Designing a minibinder against a HicB family antitoxin

An exposed tryptophan lay on a strand at one end of the binding site, and a helix bearing both greasy and charged side chains ran toward the other. The target was a type II toxin-antitoxin system HicB family antitoxin from Phycisphaerae, possibly one domain of it. All structures and binding effects described here were computed, not observed.

Target sequence: MRQRYHTIIRPEANGWFVGWVEEVPGTITSGKSLSECRDKLRRSLSLMIETYRDEARAGLTAGCIQESVEIDVDDANTHVVEPAHA

Starting binder sequence: MGRLSKNEEDFFRAVVRIIRRYTSDPELFKLADELERLIREDAPAEEFKEIMERVIEALKKVIAEGKSKNPSELKELADEIEDILEFLRSR

Computed backbone of the complex, before any changes:
């Protein structure tokens, strides 16, 4: 199942890019190009999601009920950055 | 320089989680304990650089000796630590 996440990538003064995933603490990476940073960020996201999922599932016992839930989130947060600058 | 950003702190907390989740190596657990202490004490970034280099070496040793059930996850972690260290040195 495909999941949607939101990344933030900041250009640095020295020409580097630093990125993280808004929803997933601990997903930080860097690259000397935007493309490199994006690629590393996808790999970091996969590692962290797997880690947090494994932690959450460590409490599973036979009596647990597992369900899927979908929620709507406010999309206004995803487009505030542009074209906000003067 | 001096302090970690919030995102960098969160990354180092994730390093502790991954070590404790995917390894049983005594040296890595000792390094994870030290890392938590440095975060709690708001230690300068320079102390994190040194401890992270030791974490990378210990991860590589665990992978090379075949002592991990999750060698690809540990290799990815080591790669991510190397990336963050390179960035920290560049600023």
């Amino acid at each position: 199942m495909r999941q949607r996440y939101h990344t933030i990538i900041r250009p640095e003064a020295n020409g580097w890019f630093v990125g993280w995933v808004e929803e997933v603490p601990g997903t930080i990476t860097s690259g000397k190009s935007l493309s490199e940073c994006r690629d590393k960020l996808r790999r970091s996201l996969s590692l962290m999601i797997e880690t947090y999922r494994d932690e959450a599932r460590a409490g599973l016992t036979a009596g647990c009920i597992q369900e899927s839930v979908e929620i709507d989130v406010d999309d206004a947060n995803t487009h505030v950055v542009e074209p906000a600058h003067a | 320089m001096g302090r970690l950003s919030k995102n960098e702190e969160d990354f180092f907390r994730a390093v502790v989680r991954i070590i404790r989740r995917y390894t049983s190596d005594p040296e890595l657990f000792k390094l994870a304990d030290e890392l938590e202490r440095l975060i709690r004490e708001d230690a300068p970034a320079e102390e994190f650089k040194e401890i992270m280099e030791r974490v990378i070496e210990a991860l590589k040793k665990v992978i090379a000796e075949g002592k991990s059930k999750n060698p690809s996850e540990l290799k990815e972690l080591a790669d991510e630590i190397e990336d963050i260290l390179e960035f920290l040195r560049s600023r």

The 91-residue binder met the target with two helices. Its first helix ran from the target's Trp20 and Pro25 to Asp54 and Glu55, while its fourth ran from the target's Leu47 to that tryptophan, Trp16. Each round made replacements in the baseline, the best binder so far, and only those that improved on it were carried forward.

Once R21A and D83S were introduced in round 1, the binder was predicted to bind about as before. Binder Ala21 gave up the arginine's hydrogen bond to the backbone of target Asp54. Binder Ser83 traded a salt bridge with target Lys40 for hydrogen bonds to Lys40 and the Ser30 backbone, which may have compensated.

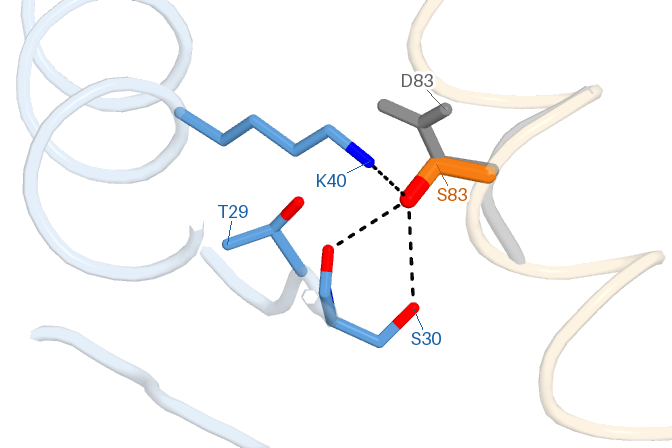
D83S beside target Thr29, Ser30 and Lys40, with the old side chain gray, the new one orange and target residues blue. Only one of the repeated predictions is pictured each time, with dashes for its possible hydrogen bonds; only those that persist from model to model count as bonds in the text.

Round 2 brought E80H and F87Y. According to the prediction, this variant bound better and became the baseline. Binder His80 still lay against target Ser44, without the glutamate's hydrogen bond. Binder Tyr87 kept the target's Glu12 and Val18 but left Trp16 and Ser30. These losses did not explain the gain, although binder Arg21 formed a new salt bridge with target Asp54.

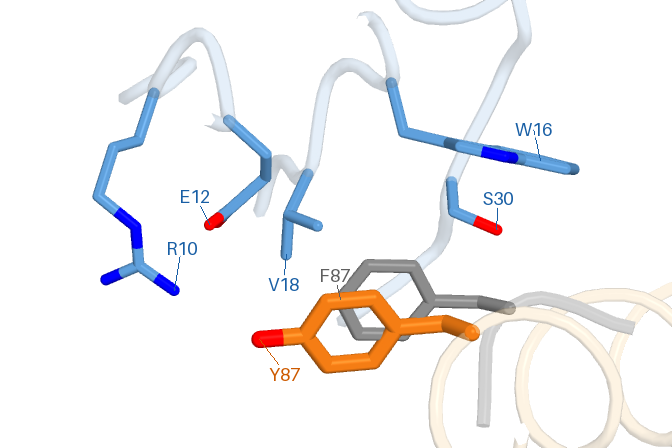
F87Y among target Glu12, Trp16, Val18 and Ser30.

For the D10K and I84F variant of round 3, the computed strength of binding shrank sharply. Binder Lys10 only grazed target Pro25, against which the aspartate had rested. Binder Phe84 kept target Ile28 but lost Thr29. Either the charge reversal or the bulkier ring could have been responsible.

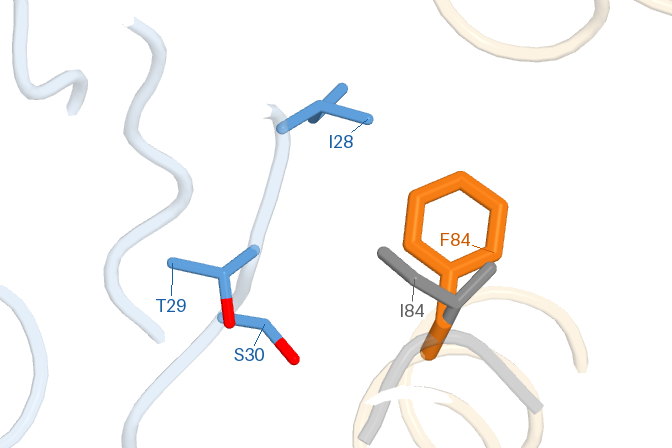
I84F next to target Ile28, Thr29 and Ser30.

With E73Q and Y87W in round 4, predicted affinity rose, and this variant became the baseline. Binder Gln73 replaced a negative charge near target Glu50 with an amide that hydrogen-bonded to it. Binder Trp87 spread over the target's Glu12, Trp16, Val18 and Ser30. Relief of repulsion and broader coverage of the strands were both plausible causes.

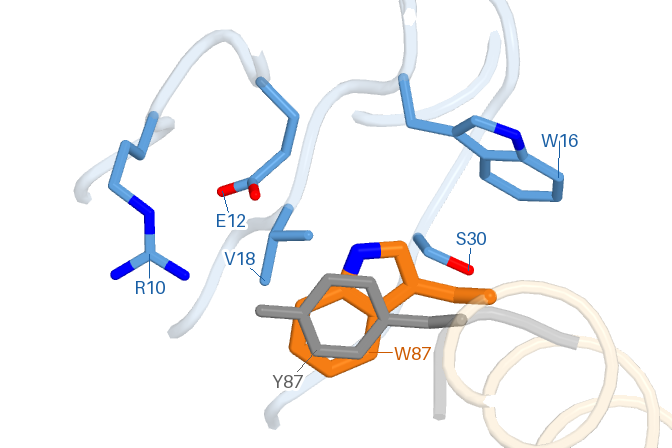
Y87W among target Glu12, Trp16, Val18 and Ser30.

Once N7I and W87Y were made in round 5, the modelled binder held the target more loosely. Binder Ile7 touched the target's Trp20 and Ile28 as the asparagine had, and Tyr87 this time reached the same target residues as the tryptophan. The contacts explained little, though a smaller ring may have buried less surface.

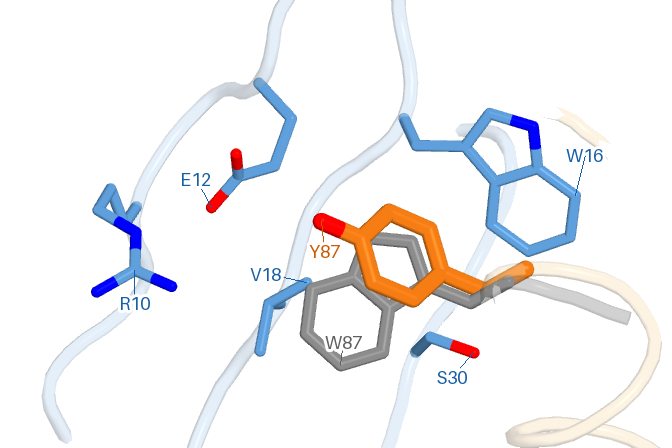
W87Y with target Glu12, Trp16, Val18 and Ser30.

Round 6 combined D10Q, V55I and I84F, and was predicted to bind worse than the baseline. Binder Gln10 stayed on target Pro25 but carried no charge, and binder position 55 had no steady target contact before or after. Binder Phe84 again lost target Thr29, hinting that isoleucine fitted this spot better.

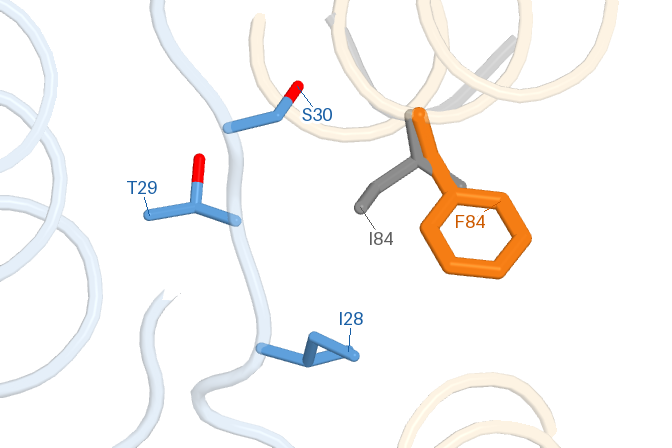
I84F alongside target Ile28, Thr29 and Ser30.

For D10N and Y22F in round 7, the expected strength of binding fell. Binder Asn10 still met target Pro25. Lacking a hydroxyl, binder Phe22 leaned on the target's Thr51 and Asp54 but could not hydrogen-bond to Asp54. That lost bond, or the missing charge at position 10, may have mattered.

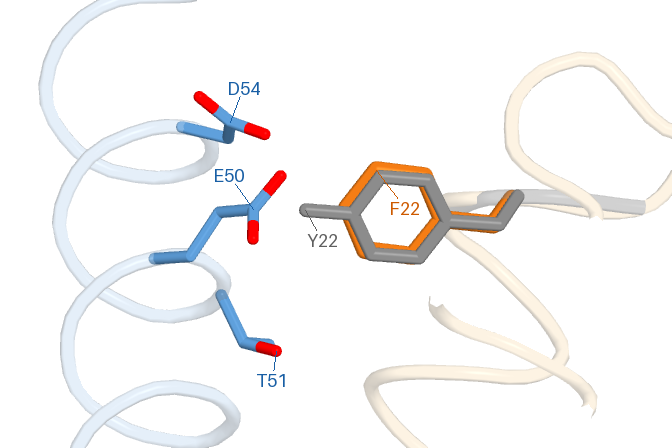
Y22F near target Glu50, Thr51 and Asp54.

The predicted affinity of round 8's R21N, Q73A and D83E variant stayed about level with the baseline. Binder Asn21 shifted from target Asp54 to Glu55. Binder Ala73 lost the hydrogen bond to target Glu50, but binder Asn70 supplied one instead. Binder Glu83 kept the salt bridge with target Lys40 and added a hydrogen bond to Thr29, so gains perhaps balanced losses.

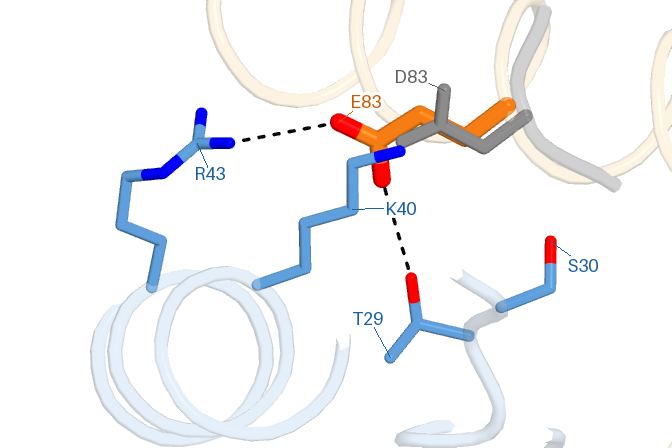
D83E beside target Thr29, Ser30, Lys40 and Arg43.

Once E76D and E86I were introduced in round 9, the binder was expected to bind more loosely. The shorter binder Asp76 hardly reached target Arg43, and binder Ile86 stayed on target Trp16 but could not pair with Lys32. Both replacements broke a salt bridge, a likely source of the decline.

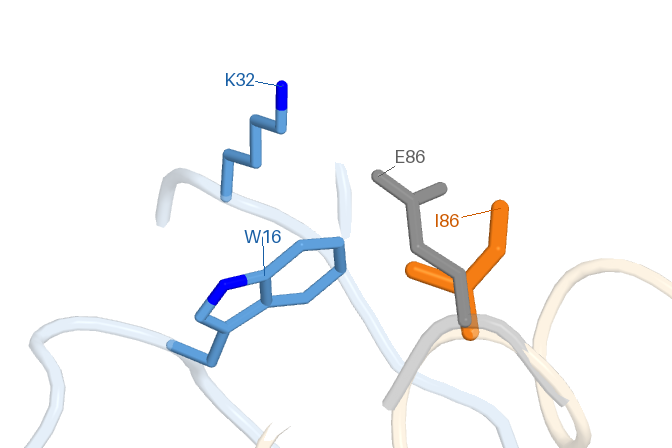
E86I with target Trp16 and Lys32.

Round 10 tried R17P, R21D and H80S, which the prediction put far below the baseline. Binder Pro17 lost the salt bridge to target Glu55, and proline also tends to disrupt helices. Binder Asp21 placed a negative charge near that same glutamate. Binder Ser80 abandoned the histidine's contacts with the target's Lys40, Arg43 and Ser44. Any of these could have hurt.

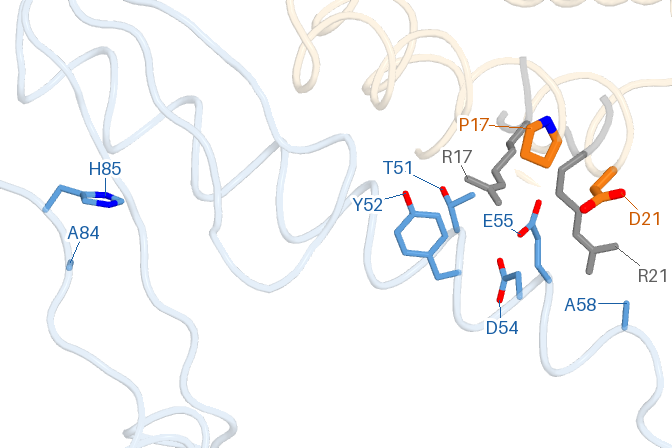
R17P and R21D facing target Tyr52, Asp54 and Glu55.

For F11A and D83S in round 11, computed binding weakened. Binder Ala11 still touched target Ile28, with much less hydrophobic surface than phenylalanine. Binder Ser83 kept its hydrogen bond to the target's Ser30 backbone but lost Lys40. Since serine had been tolerated in round 1, the missing ring was the likelier cause, though it was not tested alone.

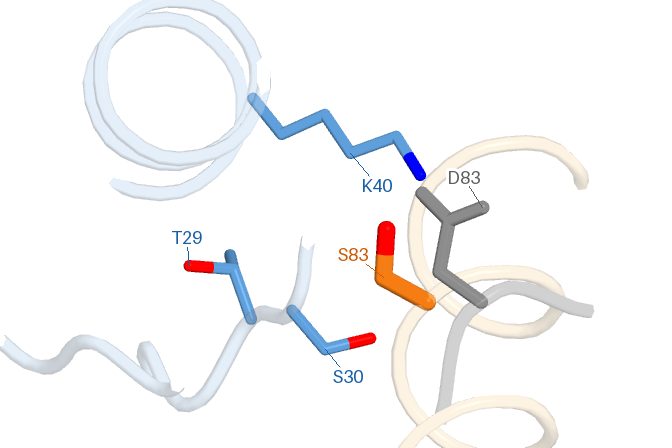
D83S near target Thr29, Ser30 and Lys40.

With R21M, Q73N and E76N in round 12, predicted affinity remained roughly at the baseline. Binder Met21 lay against the target's Asp54 and Glu55 without the arginine's hydrogen bond, while binder Asn73 and Asn70 both bonded to target Glu50. Binder Asn76 exchanged the salt bridge with target Arg43 for a backbone hydrogen bond and contact with Leu47, apparently a fair trade.

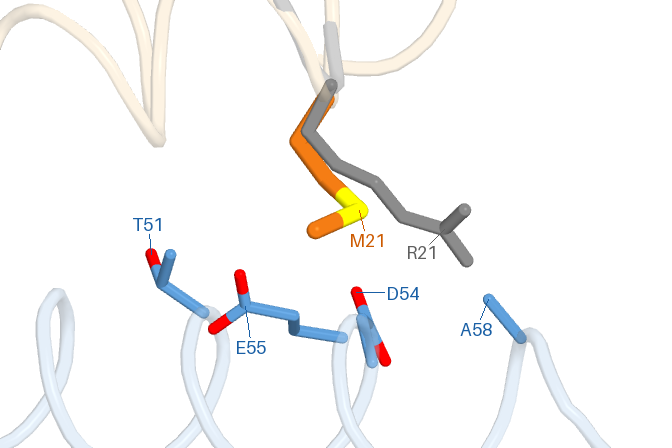
R21M beside target Thr51, Asp54, Glu55 and Ala58.

Once N7Y, H80Y and W87I were made in round 13, the binder was predicted to bind far more loosely. Binder Tyr7 kept the target's Trp20 and Ile28, and binder Tyr80 kept the bond to the target's Ser44 backbone while shifting from Lys40 to Leu47. Binder Ile87 lost the target's Glu12 and Trp16, suggesting that a branched side chain could not stand in for a broad ring.

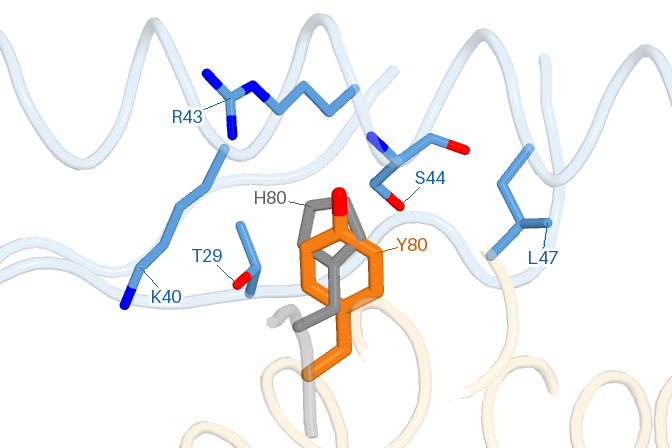
H80Y among target Lys40, Arg43, Ser44 and Leu47.

According to the prediction, round 14's R21Y and W87R variant bound much worse than the baseline. Binder Tyr21 preserved the bond to the target's Asp54 backbone and also reached Glu55 and Ala58. Binder Arg87 gained a salt bridge with target Glu12, but left Trp16 and came close to the positive Arg10. The new ion pair seemingly could not make up for the lost ring.

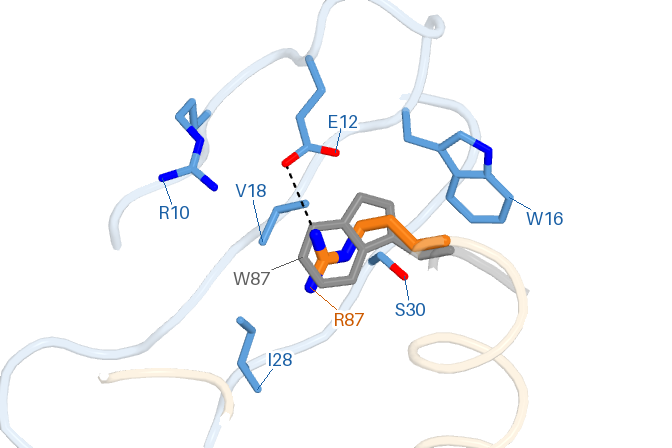
W87R with target Arg10, Glu12, Trp16 and Val18.

For A14V and W87L in round 15, the modelled strength of binding dropped steeply. Binder Val14 added target Tyr52 to its contact with Met48, while binder Phe11 slid off target Ile28. Binder Leu87 held only the target's Val18 and Ser30. As with isoleucine, being hydrophobic appeared insufficient at position 87, though the valine may have contributed.

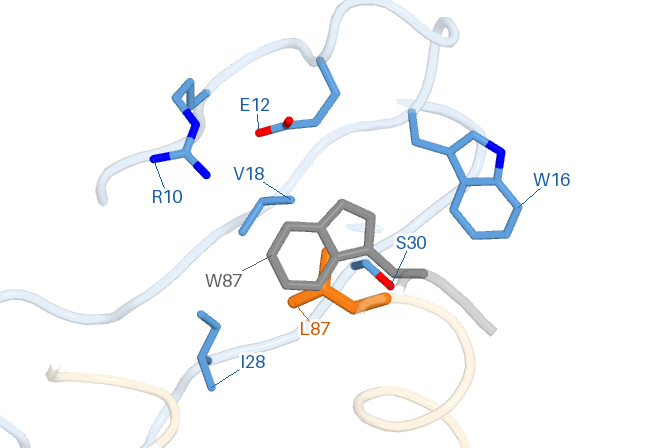
W87L with target Glu12, Trp16, Val18 and Ser30.

The predicted affinity of round 16's E8P, R17H and R21I variant sank far below the baseline. Binder His17 reduced the salt bridge with target Glu55 to a hydrogen bond, and binder Ile21 left target Asp54 for Thr51 and Glu55. Binder Pro8 made no steady contact but may have distorted the first helix, since binder Asn7 lost the target's Trp20 and Ile28.

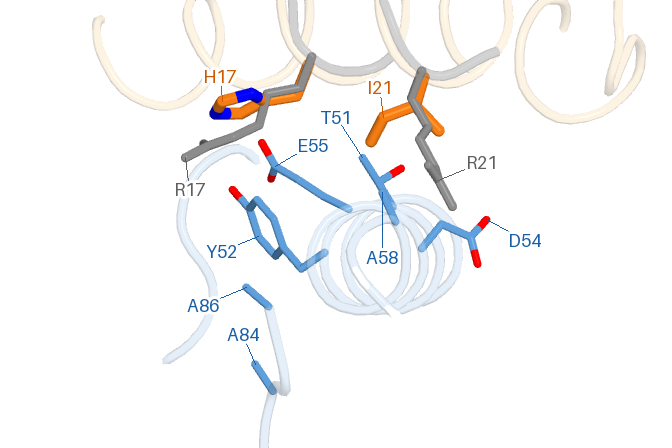
R17H and R21I facing target Thr51, Tyr52, Asp54 and Glu55.

Once E8A and D10A were introduced in round 17, the computed binding became far looser. Binder Glu8 had only brushed target Ile28, and binder Ala10 still rested on target Pro25. Farther away, binder Gln73 lost target Glu50. The small local changes did not explain so large a drop, but position 10 had again lost its acid.

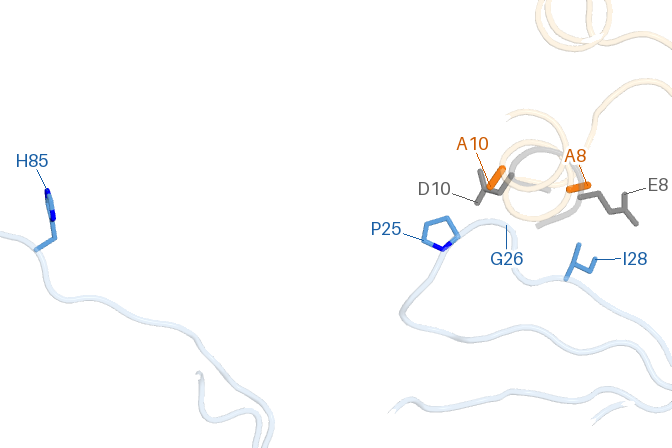
D10A and E8A near target Pro25, Gly26 and Ile28.

Round 18 combined D10E, Q73N and D83S, and was predicted to bind better, making it the baseline. Binder Glu10 kept both the negative charge and the contact with target Pro25. Binder Asn73, like the glutamine, hydrogen-bonded to target Glu50, now joined by binder Asn70. Binder Ser83 swapped the salt bridge with target Lys40 for a hydrogen bond, and binder Asp79 paired with target Arg43. No single replacement could be credited.

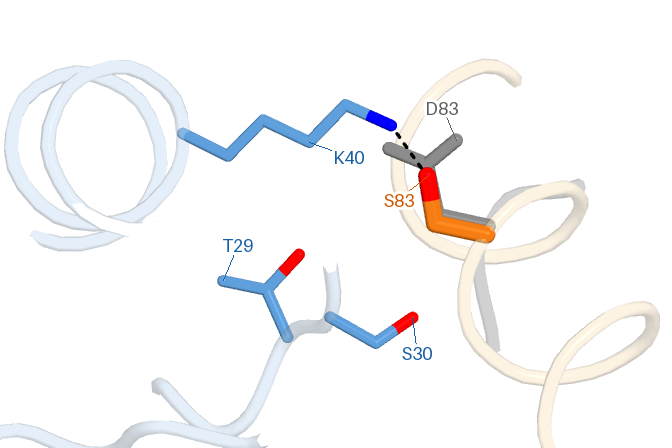
D83S with target Thr29, Ser30 and Lys40.

That variant was the best overall. It carried D10E, E73N, E80H, D83S and F87W relative to the start, and was predicted to bind far better, with a confidently modelled interface.

Final binder sequence: MGRLSKNEEEFFRAVVRIIRRYTSDPELFKLADELERLIREDAPAEEFKEIMERVIEALKKVIAEGKSKNPSNLKELADHIESILEWLRSR

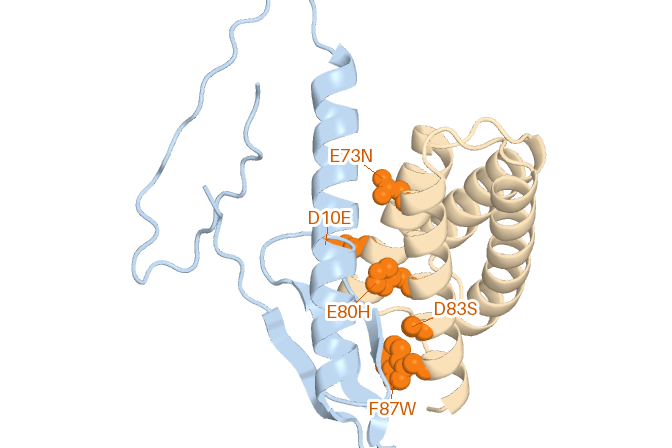
The final complex, with the target pale blue, the binder pale orange and side chains that differ from the start as orange spheres.

Because replacements always came in groups, the lessons for single positions remained inferences. The predictions most consistently favored a large aromatic, preferably tryptophan, at binder position 87, covering the target's Glu12, Trp16, Val18 and Ser30. They also favored binder Phe11 and Ile84 against target Ile28, His80 against target Ser44, and an acid at binder position 10, although no salt bridge explained that preference.

Around this core, the predictions favored complementary polar partners: binder Arg17 for target Glu55, Tyr22 for target Asp54, Glu86 for target Lys32, and a neutral residue such as asparagine at 73 beside target Glu50. Binder position 83 accepted serine or an acid near target Lys40, position 76 glutamate or asparagine near target Arg43, and position 21 several neutral residues. The changes to avoid, on these predictions, were aliphatic or positive side chains at 87, phenylalanine at 84, loss of the acid at 10, prolines in the first helix, and negative charges facing the target's Glu50, Asp54 and Glu55.